# Designing a nanobody against a bacterial DUF7661 domain-containing protein

Target sequence: MKLDVFGTRVEVTNRNGEWLVFYSGPDGKKRKAEDILIPNHILQNEVISYVGDLCHEWATPEKSEVKVVE

Starting nanobody, numbered sequentially rather than by an antibody scheme: DVQLVESGGGLVQPGGSLRLSCAASGFTFEDYLMSWFRQAPGKEREFIGAIFSSTGRRYYADSEKGRFTISRDNSKNTLYLQMNSLRPEDTAVYYCAAQRRRRRGGSPGLYYWGQGTLVTVSS

A model of the two together, with the target as the first chain:
């Protein structure tokens, strides 16, 4: 799942019940987001809101949403 | 100094209820996401639930939905876990945890942990 979190691109994947988070660089390279910790077994339909709540202080008037990115 | 002190654990019969408390100090309580975890002997630490102060939103592990209720009282700097319909498999050490909301370029995303309180569910 690829997200735009208040203007920052991250990718969230589930591996054996573990949520893994990566920052996406402008060159397409990913690096592990060791600062974004999502508890295991949080429901998939709640991950977007969890990330938004955790990173809420990243929001600006111009970038006020967490969006799924295709 | 961040301190988290759990209390309210003990021996309880199957089908019983127990309310755990976690007293927090050394930080601005409302700036932190508060969570409960547990660890049974020989198992990995398991997420139970979390509560965000600013939205009041609650999250629960899929396995615990319907029996446990997480809440917090920011005026008392205290986190609670209400556990109902307890079963022997709920026997574990229960941990309070705190996680600061992320700022751009901020501190690492670490949990702060309490020392735990033992809950034993047995006849």
């Amino acid at each position: 799942m690829k997200l735009d979190v208040f203007g920052t691109r991250v990718e969230v994947t589930n591996r054996n019940g573990e949520w893994l988070v990566f920052y996406s660089g402008p060159d397409g390279k990913k690096r592990k987001a060791e600062d974004i910790l999502i508890p295991n077994h949080i429901l998939q339909n709640e991950v977007i809101s969890y990330v938004g709540d955790l990173c809420h202080e990243w929001a600006t008037p111009e970038k006020s949403e967490v969006k799924v990115v295709e | 100094d961040v301190q988290l002190v759990e209390s309210g654990g003990g021996l309880v019969q199957p089908g019983g209820s127990l309310r755990l408390s976690c007293a927090a100090s050394g930080f601005t309580f409302e700036d932190y996401l508060m969570s409960w975890f547990r660890q049974a002997p020989g198992k990995e630490r398991e997420f139970i639930g979390a509560i965000f102060s600013s939205t009041g939103r609650r999250y629960y592990a899929d396995s615990e939905k319907g029996r446990f209720t997480i809440s917090r009282d920011n005026s008392k700097n205290t986190l609670y876990l209400q556990m109902n319909s307890l079963r022997p498999e709920d026997t574990a050490v229960y941990y309070c945890a705190a996680q600061r909301r992320r700022r751009r370029g901020g501190s690492p995303g670490l949990y702060y942990w309490g020392q735990g309180t033992l809950v034993t569910v047995s006849s």

All structures and substitution effects described here are inferred from computational predictions, not measured.

## CDR2 and CDR3 along the target's helix

What does T55Y do in the binder's CDR2, where Thr55 only grazes target Asp53? The substitution is predicted to be neutral, so the starting design remains the reference, the best design so far, on which each candidate is built and against which it is judged. The tyrosine finds no steady partner, which may explain why its bulk adds nothing. Elsewhere, binder Arg101 loses its salt bridge to target Glu57.

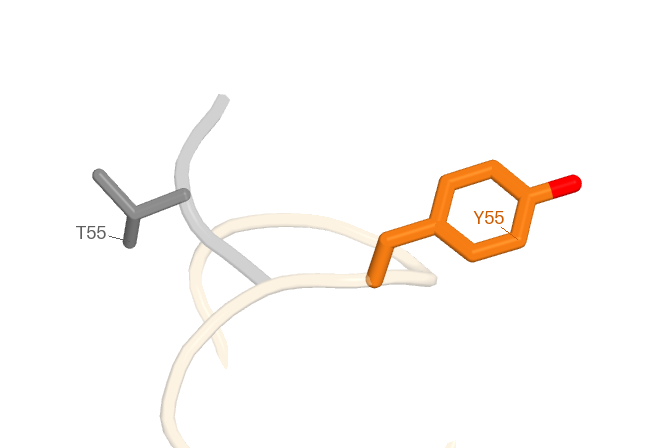
T55Y, with the old binder laid onto the new pose: old side chains are gray, new ones orange and target residues blue, though none is near enough to draw here. Each close-up shows one of several predicted models, with close polar atoms joined by dashes; the text counts only contacts that most of the models share.

How does R57Y/Q99V fare? Binder Arg57 rests against target Ser49 and forms a salt bridge with Asp53, while binder Gln99, in CDR3, contacts target Leu54 and hydrogen-bonds to Tyr50 and the Leu37 backbone. The candidate ranks worse, and its position on the target is uncertain. Losing these polar interactions is a plausible cause, but neither substitution can be singled out.

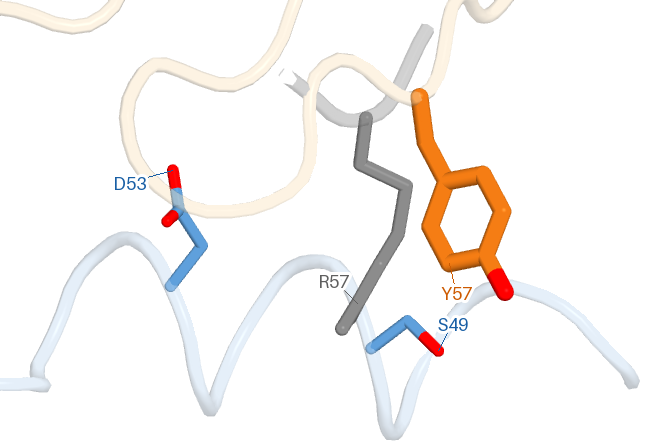
R57Y, shown with target Ser49 and Asp53.

What follows from R102W in CDR3? Binder Arg102 lies among target Asp35, Leu54, Cys55 and Trp58. It hydrogen-bonds to the Asp35 backbone and, through its own backbone, to Leu54 and Trp58. The substitution is predicted to be deleterious, and no reliable binding geometry emerges. A broad, rigid indole may not fit where the flexible arginine does.

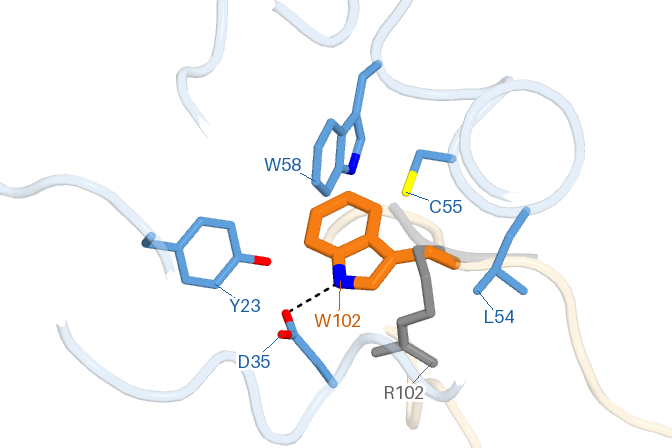
R102W among target Tyr23, Asp35, Leu54, Cys55 and Trp58.

What happens when F52W/Y59W enlarges two CDR2 rings? Binder Phe52 leans on target Asp53. Binder Tyr59 lies against target Ile42, Glu46 and Tyr50, and hydrogen-bonds to Asp53 and the backbones of Ser49 and Tyr50. Predicted binding is weaker, and the nanobody cannot be placed with confidence. Crowding or loss of the tyrosine hydroxyl could be responsible, and either position may contribute.

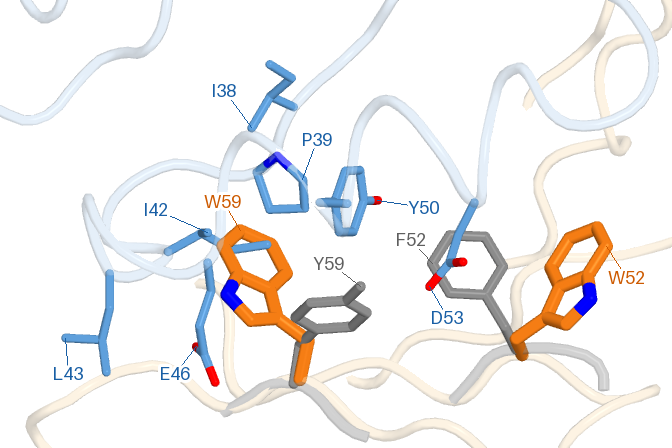
F52W/Y59W laid onto the earlier design's pose, with target Ile38, Pro39, Ile42, Leu43, Glu46, Tyr50 and Asp53.

What does R57H do, given that binder Arg57 touches target Ser49 and pairs with the charge of Asp53? The candidate ranks about level with the reference. Histidine makes a hydrogen bond to Asp53 in place of the salt bridge, suggesting that a polar partner is enough here, even without a full positive charge.

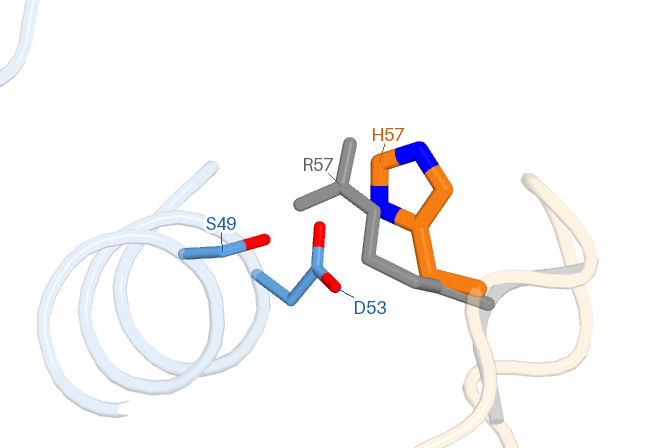
R57H beside target Ser49 and Asp53.

How does F52R fare, putting a positive charge where the binder's phenyl ring meets target Asp53? It is predicted to be neutral. Arg52 contacts target His56 and forms a salt bridge with Asp53, while binder Arg57 gives up its own bridge and hydrogen-bonds to target Ser49. The arginines appear simply to trade places as the aspartate's partner. A new bridge from binder Arg102 to target Asp35 brings no net gain.

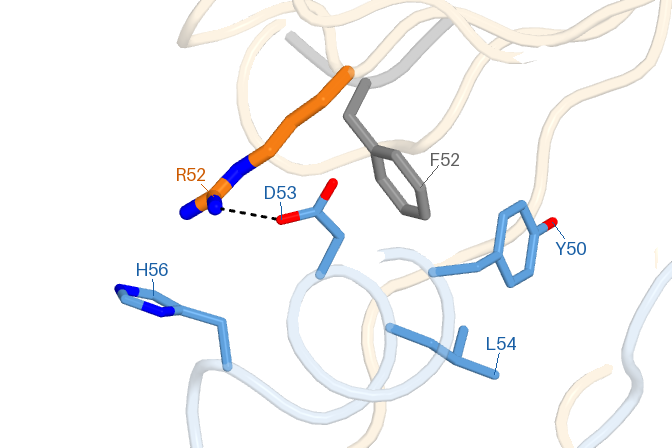
F52R with target Tyr50, Asp53, Leu54 and His56.

## The loops around target Leu54

What comes of L33V, which shortens a CDR1 side chain resting on target Tyr50? The substitution is computed to be favorable, and this candidate becomes the reference. Val33 only brushes target Tyr50 and Leu54. Binder Arg100 gains a salt bridge to target Glu57, and binder Gln99 exchanges its hydrogen bonds for close contact with target Leu37. The smaller residue may let neighboring loops settle against the helix.

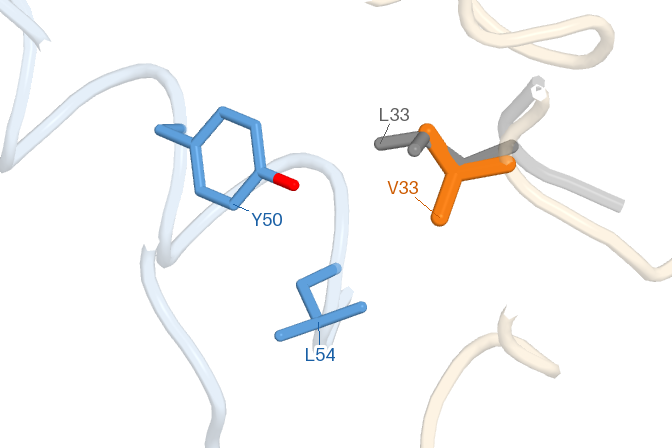
L33V next to target Tyr50 and Leu54.

What is the effect of R102P, replacing the binder arginine that lies among target Asp35, Leu54, Cys55 and Trp58? The ranking is essentially unchanged. Proline nestles against target Asp35, Ile36, Leu54 and Trp58 and keeps the backbone hydrogen bond to Trp58. CDR2 gains contacts, while binder Arg100 loses its salt bridge. Taken with the tryptophan result, this suggests that fit matters more than charge at position 102.

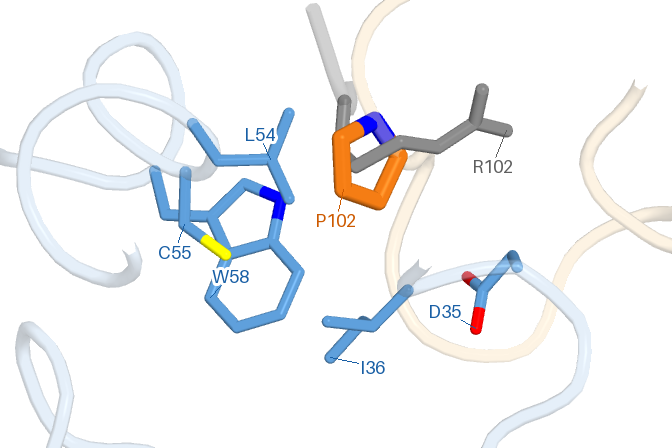
R102P among target Asp35, Ile36, Leu54, Cys55 and Trp58.

How does F52R fare with Val33 in place, now that binder Phe52 lies against target Tyr50, Asp53 and Leu54? This time it ranks worse. Arginine again touches target His56 and bridges to Asp53, but it leaves Tyr50 and Leu54. Binder Thr55 and Tyr59 also lose hydrogen bonds, although Val33 and Arg57 gain contacts. The ring is probably costlier to replace once it is more fully seated.

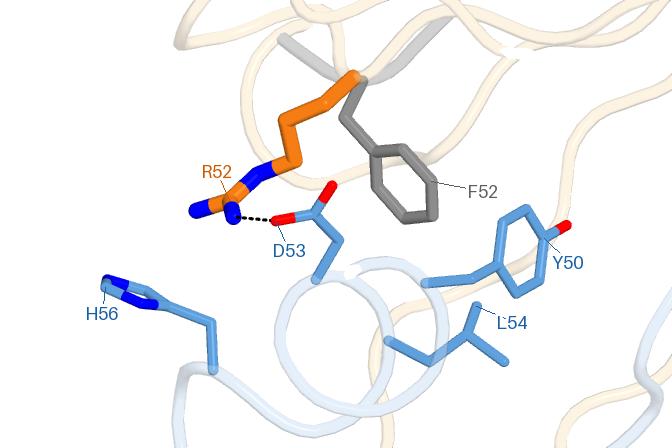
F52R in the Val33 design, with target Tyr50, Asp53, Leu54 and His56.

## CDR3 near target Glu57 and Trp58

What does G105P do at a binder glycine with no lasting target contact? It is predicted to be neutral and is not kept. Proline settles against target Thr8, Tyr23 and Trp58, and the backbone of binder Gly106 hydrogen-bonds to target Tyr23 and Asp35. However, binder Arg104 loses its hydrogen bonds to target Phe6, Thr8 and Trp58, so gains and losses may cancel.

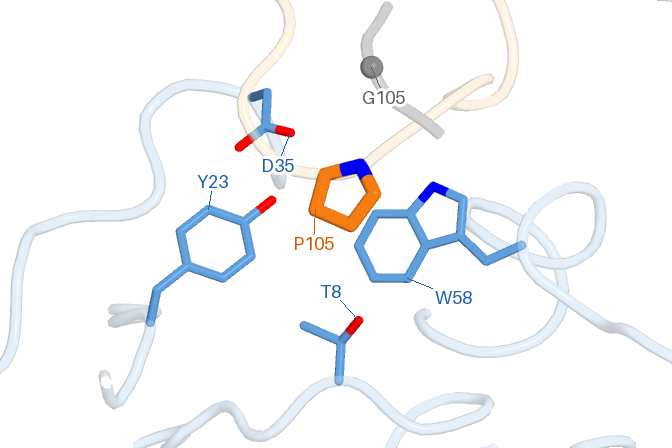
G105P, with the old binder laid onto the new pose, near target Thr8, Tyr23, Asp35 and Trp58.

What happens when R101V/R104A removes two CDR3 charges? Binder Arg101 forms a salt bridge with target Glu57, while binder Arg104 lies on target Trp58 and hydrogen-bonds to Thr8 and the Phe6 and Trp58 backbones. Predicted binding is about the same. Val101 contacts target His56 and Glu57, Ala104 hardly reaches Trp58, and a backbone hydrogen bond to Trp58 passes from binder Arg102 to Arg103. The substitutions could each be neutral or could offset one another.

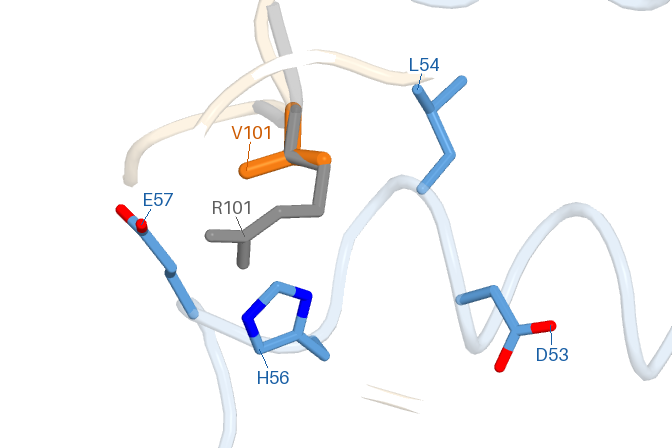
The R101V substitution of the pair, with target Asp53, Leu54, His56 and Glu57.

## The patch around target Tyr50

How does F52M fare, swapping the binder's ring against target Tyr50, Asp53 and Leu54 for a flexible nonpolar chain? It is computed to be unfavorable. Methionine still meets Tyr50 and Asp53 but misses Leu54, and binder Thr55 and Gln99 lose packing too. Since arginine also gives up Leu54 in this background, the ring's shape seems to matter beyond its hydrophobicity.

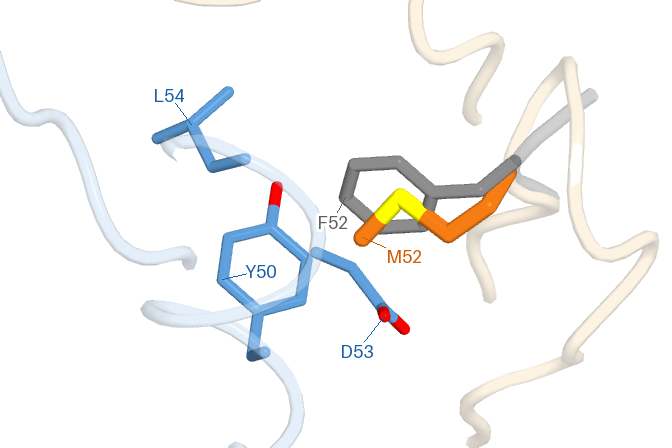
F52M against target Tyr50, Asp53 and Leu54.

What results from V33M, lengthening the binder residue that lightly touches target Tyr50 and Leu54? The candidate ranks worse. Methionine makes only glancing contact with Tyr50, so the contacts explain little. With valine ahead of both leucine and methionine, the position appears to prefer a compact, beta-branched side chain.

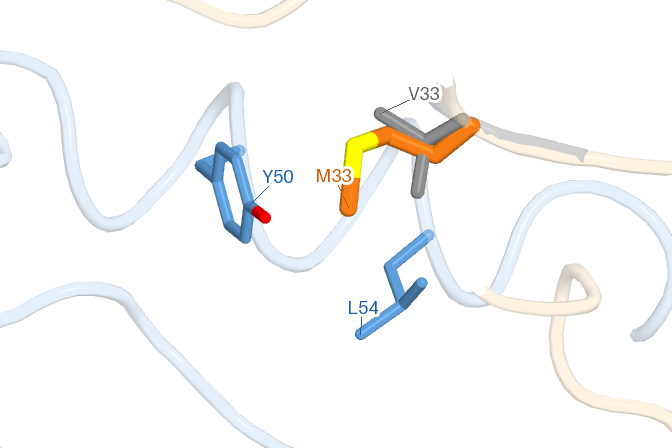
V33M beside target Tyr50 and Leu54.

## The target's Asp35 loop and His56 region

What does S107K do in CDR3, where the binder's serine just reaches target Asp35? The substitution is predicted to be deleterious. Lysine forms no stable contact despite the nearby acid, which instead gains a salt bridge with binder Arg102 and contact with binder Pro108. These changes do not explain the decline, but they show that placing opposite charges close together does not ensure that they pair.

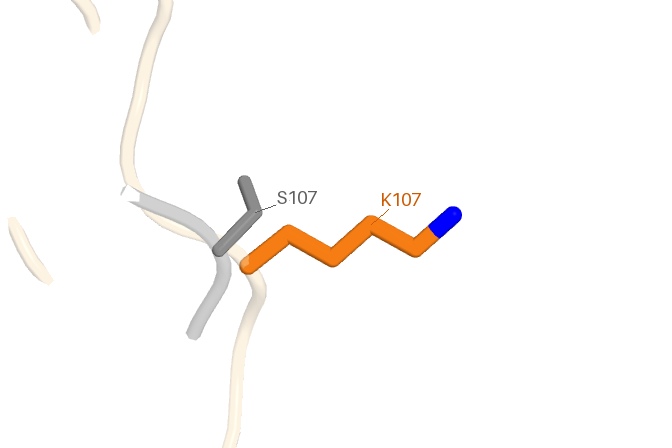
S107K, with no target residue near enough to be drawn.

How does R101V fare alone, giving up the binder's Arg101 salt bridge to target Glu57 while keeping Arg104? It is predicted to be beneficial and joins L33V in the reference. Valine sits against target His56 and Glu57, and may help by replacing a mobile, charged chain in an arginine-rich loop with a compact one. The comparison with R101V/R104A implies that R104A cancels this benefit.

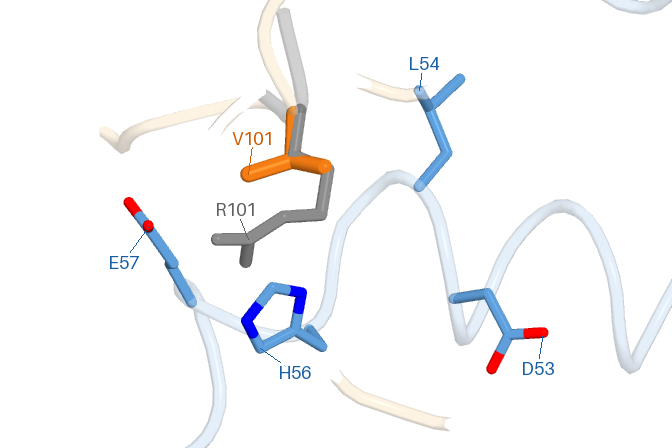
R101V alone, with target Asp53, Leu54, His56 and Glu57.

What happens when G105P/G109L replaces two CDR3 glycines? Binder Gly105 has no steady partner, and Gly109 skims target Glu34, Asp35 and Leu37. Predicted binding is stronger, and both substitutions enter the reference. Leu109 lies against target Asp35 and Leu37, and Pro105 against target Thr8, Tyr23 and Trp58. As before, binder Gly106 gains hydrogen bonds while Arg104 loses them. Added packing by leucine may tip the balance, but G109L is not tested alone, and the neutral G105P result comes from a design without Val101.

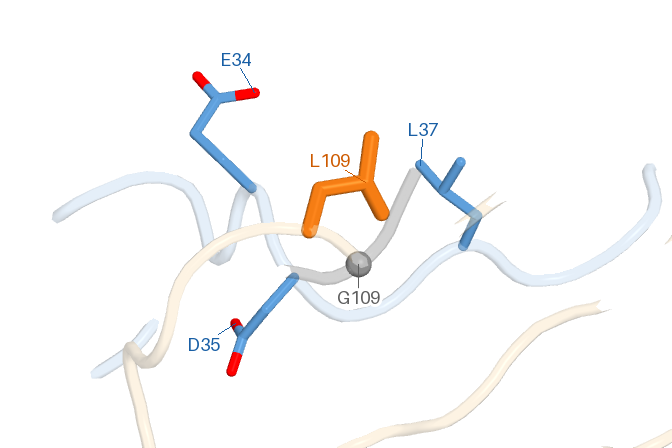
The G109L substitution of the pair, with target Glu34, Asp35 and Leu37.

What is the effect of S54E in CDR2, where the binder's serine rests on target His56? The candidate ranks about the same, so serine stays. Glutamate keeps the His56 contact without adding a salt bridge or hydrogen bond, so its charge seems to go unused.

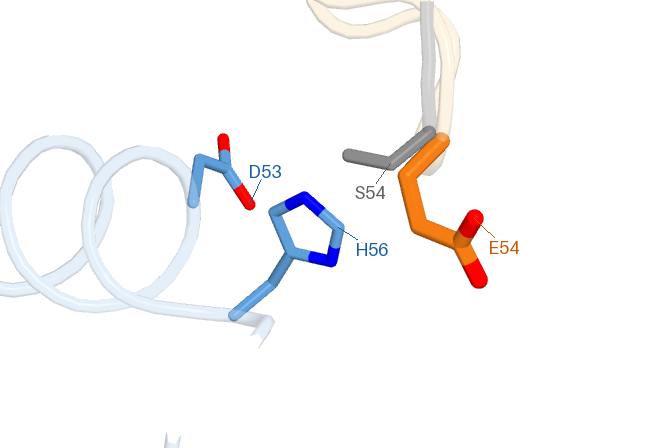
S54E near target Asp53 and His56.

What does V101P do, given that binder Val101 has shifted in the current reference to lie against target Ile36, Leu54 and Trp58? The candidate ranks far worse. Proline contacts only target His56, leaving that hydrophobic cluster. Its ring restricts the backbone and removes an amide hydrogen, which may prevent the loop shape that seats valine.

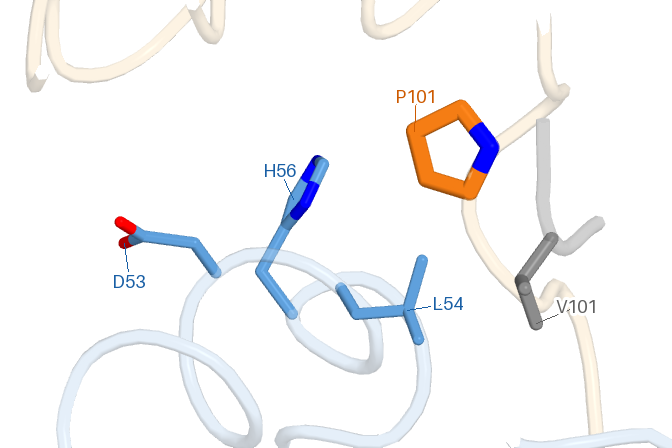
V101P, with the old binder laid onto the new pose, near target Asp53, Leu54 and His56.

## What this target wants from a binder

The best design overall carries L33V/R101V/G105P/G109L. It ranks far better than the start, and its interface is predicted with moderate confidence.

Final sequence: DVQLVESGGGLVQPGGSLRLSCAASGFTFEDYVMSWFRQAPGKEREFIGAIFSSTGRRYYADSEKGRFTISRDNSKNTLYLQMNSLRPEDTAVYYCAAQRVRRRPGSPLLYYWGQGTLVTVSS

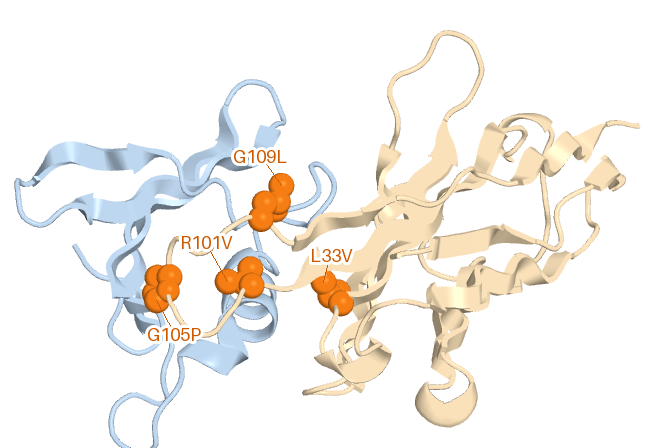
The final complex, with the target pale blue, the binder pale orange and side chains that differ from the start as orange spheres.

Along the target's helix, the predictions favor phenylalanine at binder position 52 and a compact valine at 33. Binder Thr55, Arg57 and Tyr59 supply polar partners for target Asp53, with histidine tolerated at 57 in the starting design, and binder Arg100 pairs with target Glu57. Framework Phe47 covers target Pro39, His41 and Ile42, although its importance is untested.

In CDR3, the predictions favor close-fitting nonpolar side chains. Binder Val101 meets target Ile36, Leu54 and Trp58. Binder Pro105 and Leu109, favored as a pair, extend the interface over target Tyr23 and Leu37, while the backbone between them hydrogen-bonds to Tyr23 and Asp35. Binder Gln99 and Tyr111 also hold target Leu37.

The predictions disfavor proline at 101 most strongly. They also argue against longer side chains at 33, methionine or arginine at 52 alongside Val33, tryptophan at 102, lysine at 107, and the combinations R57Y/Q99V and F52W/Y59W. No added charge improves the ranking, and because the same substitution can fare differently as its neighbors change, each preference is best rechecked in the design at hand.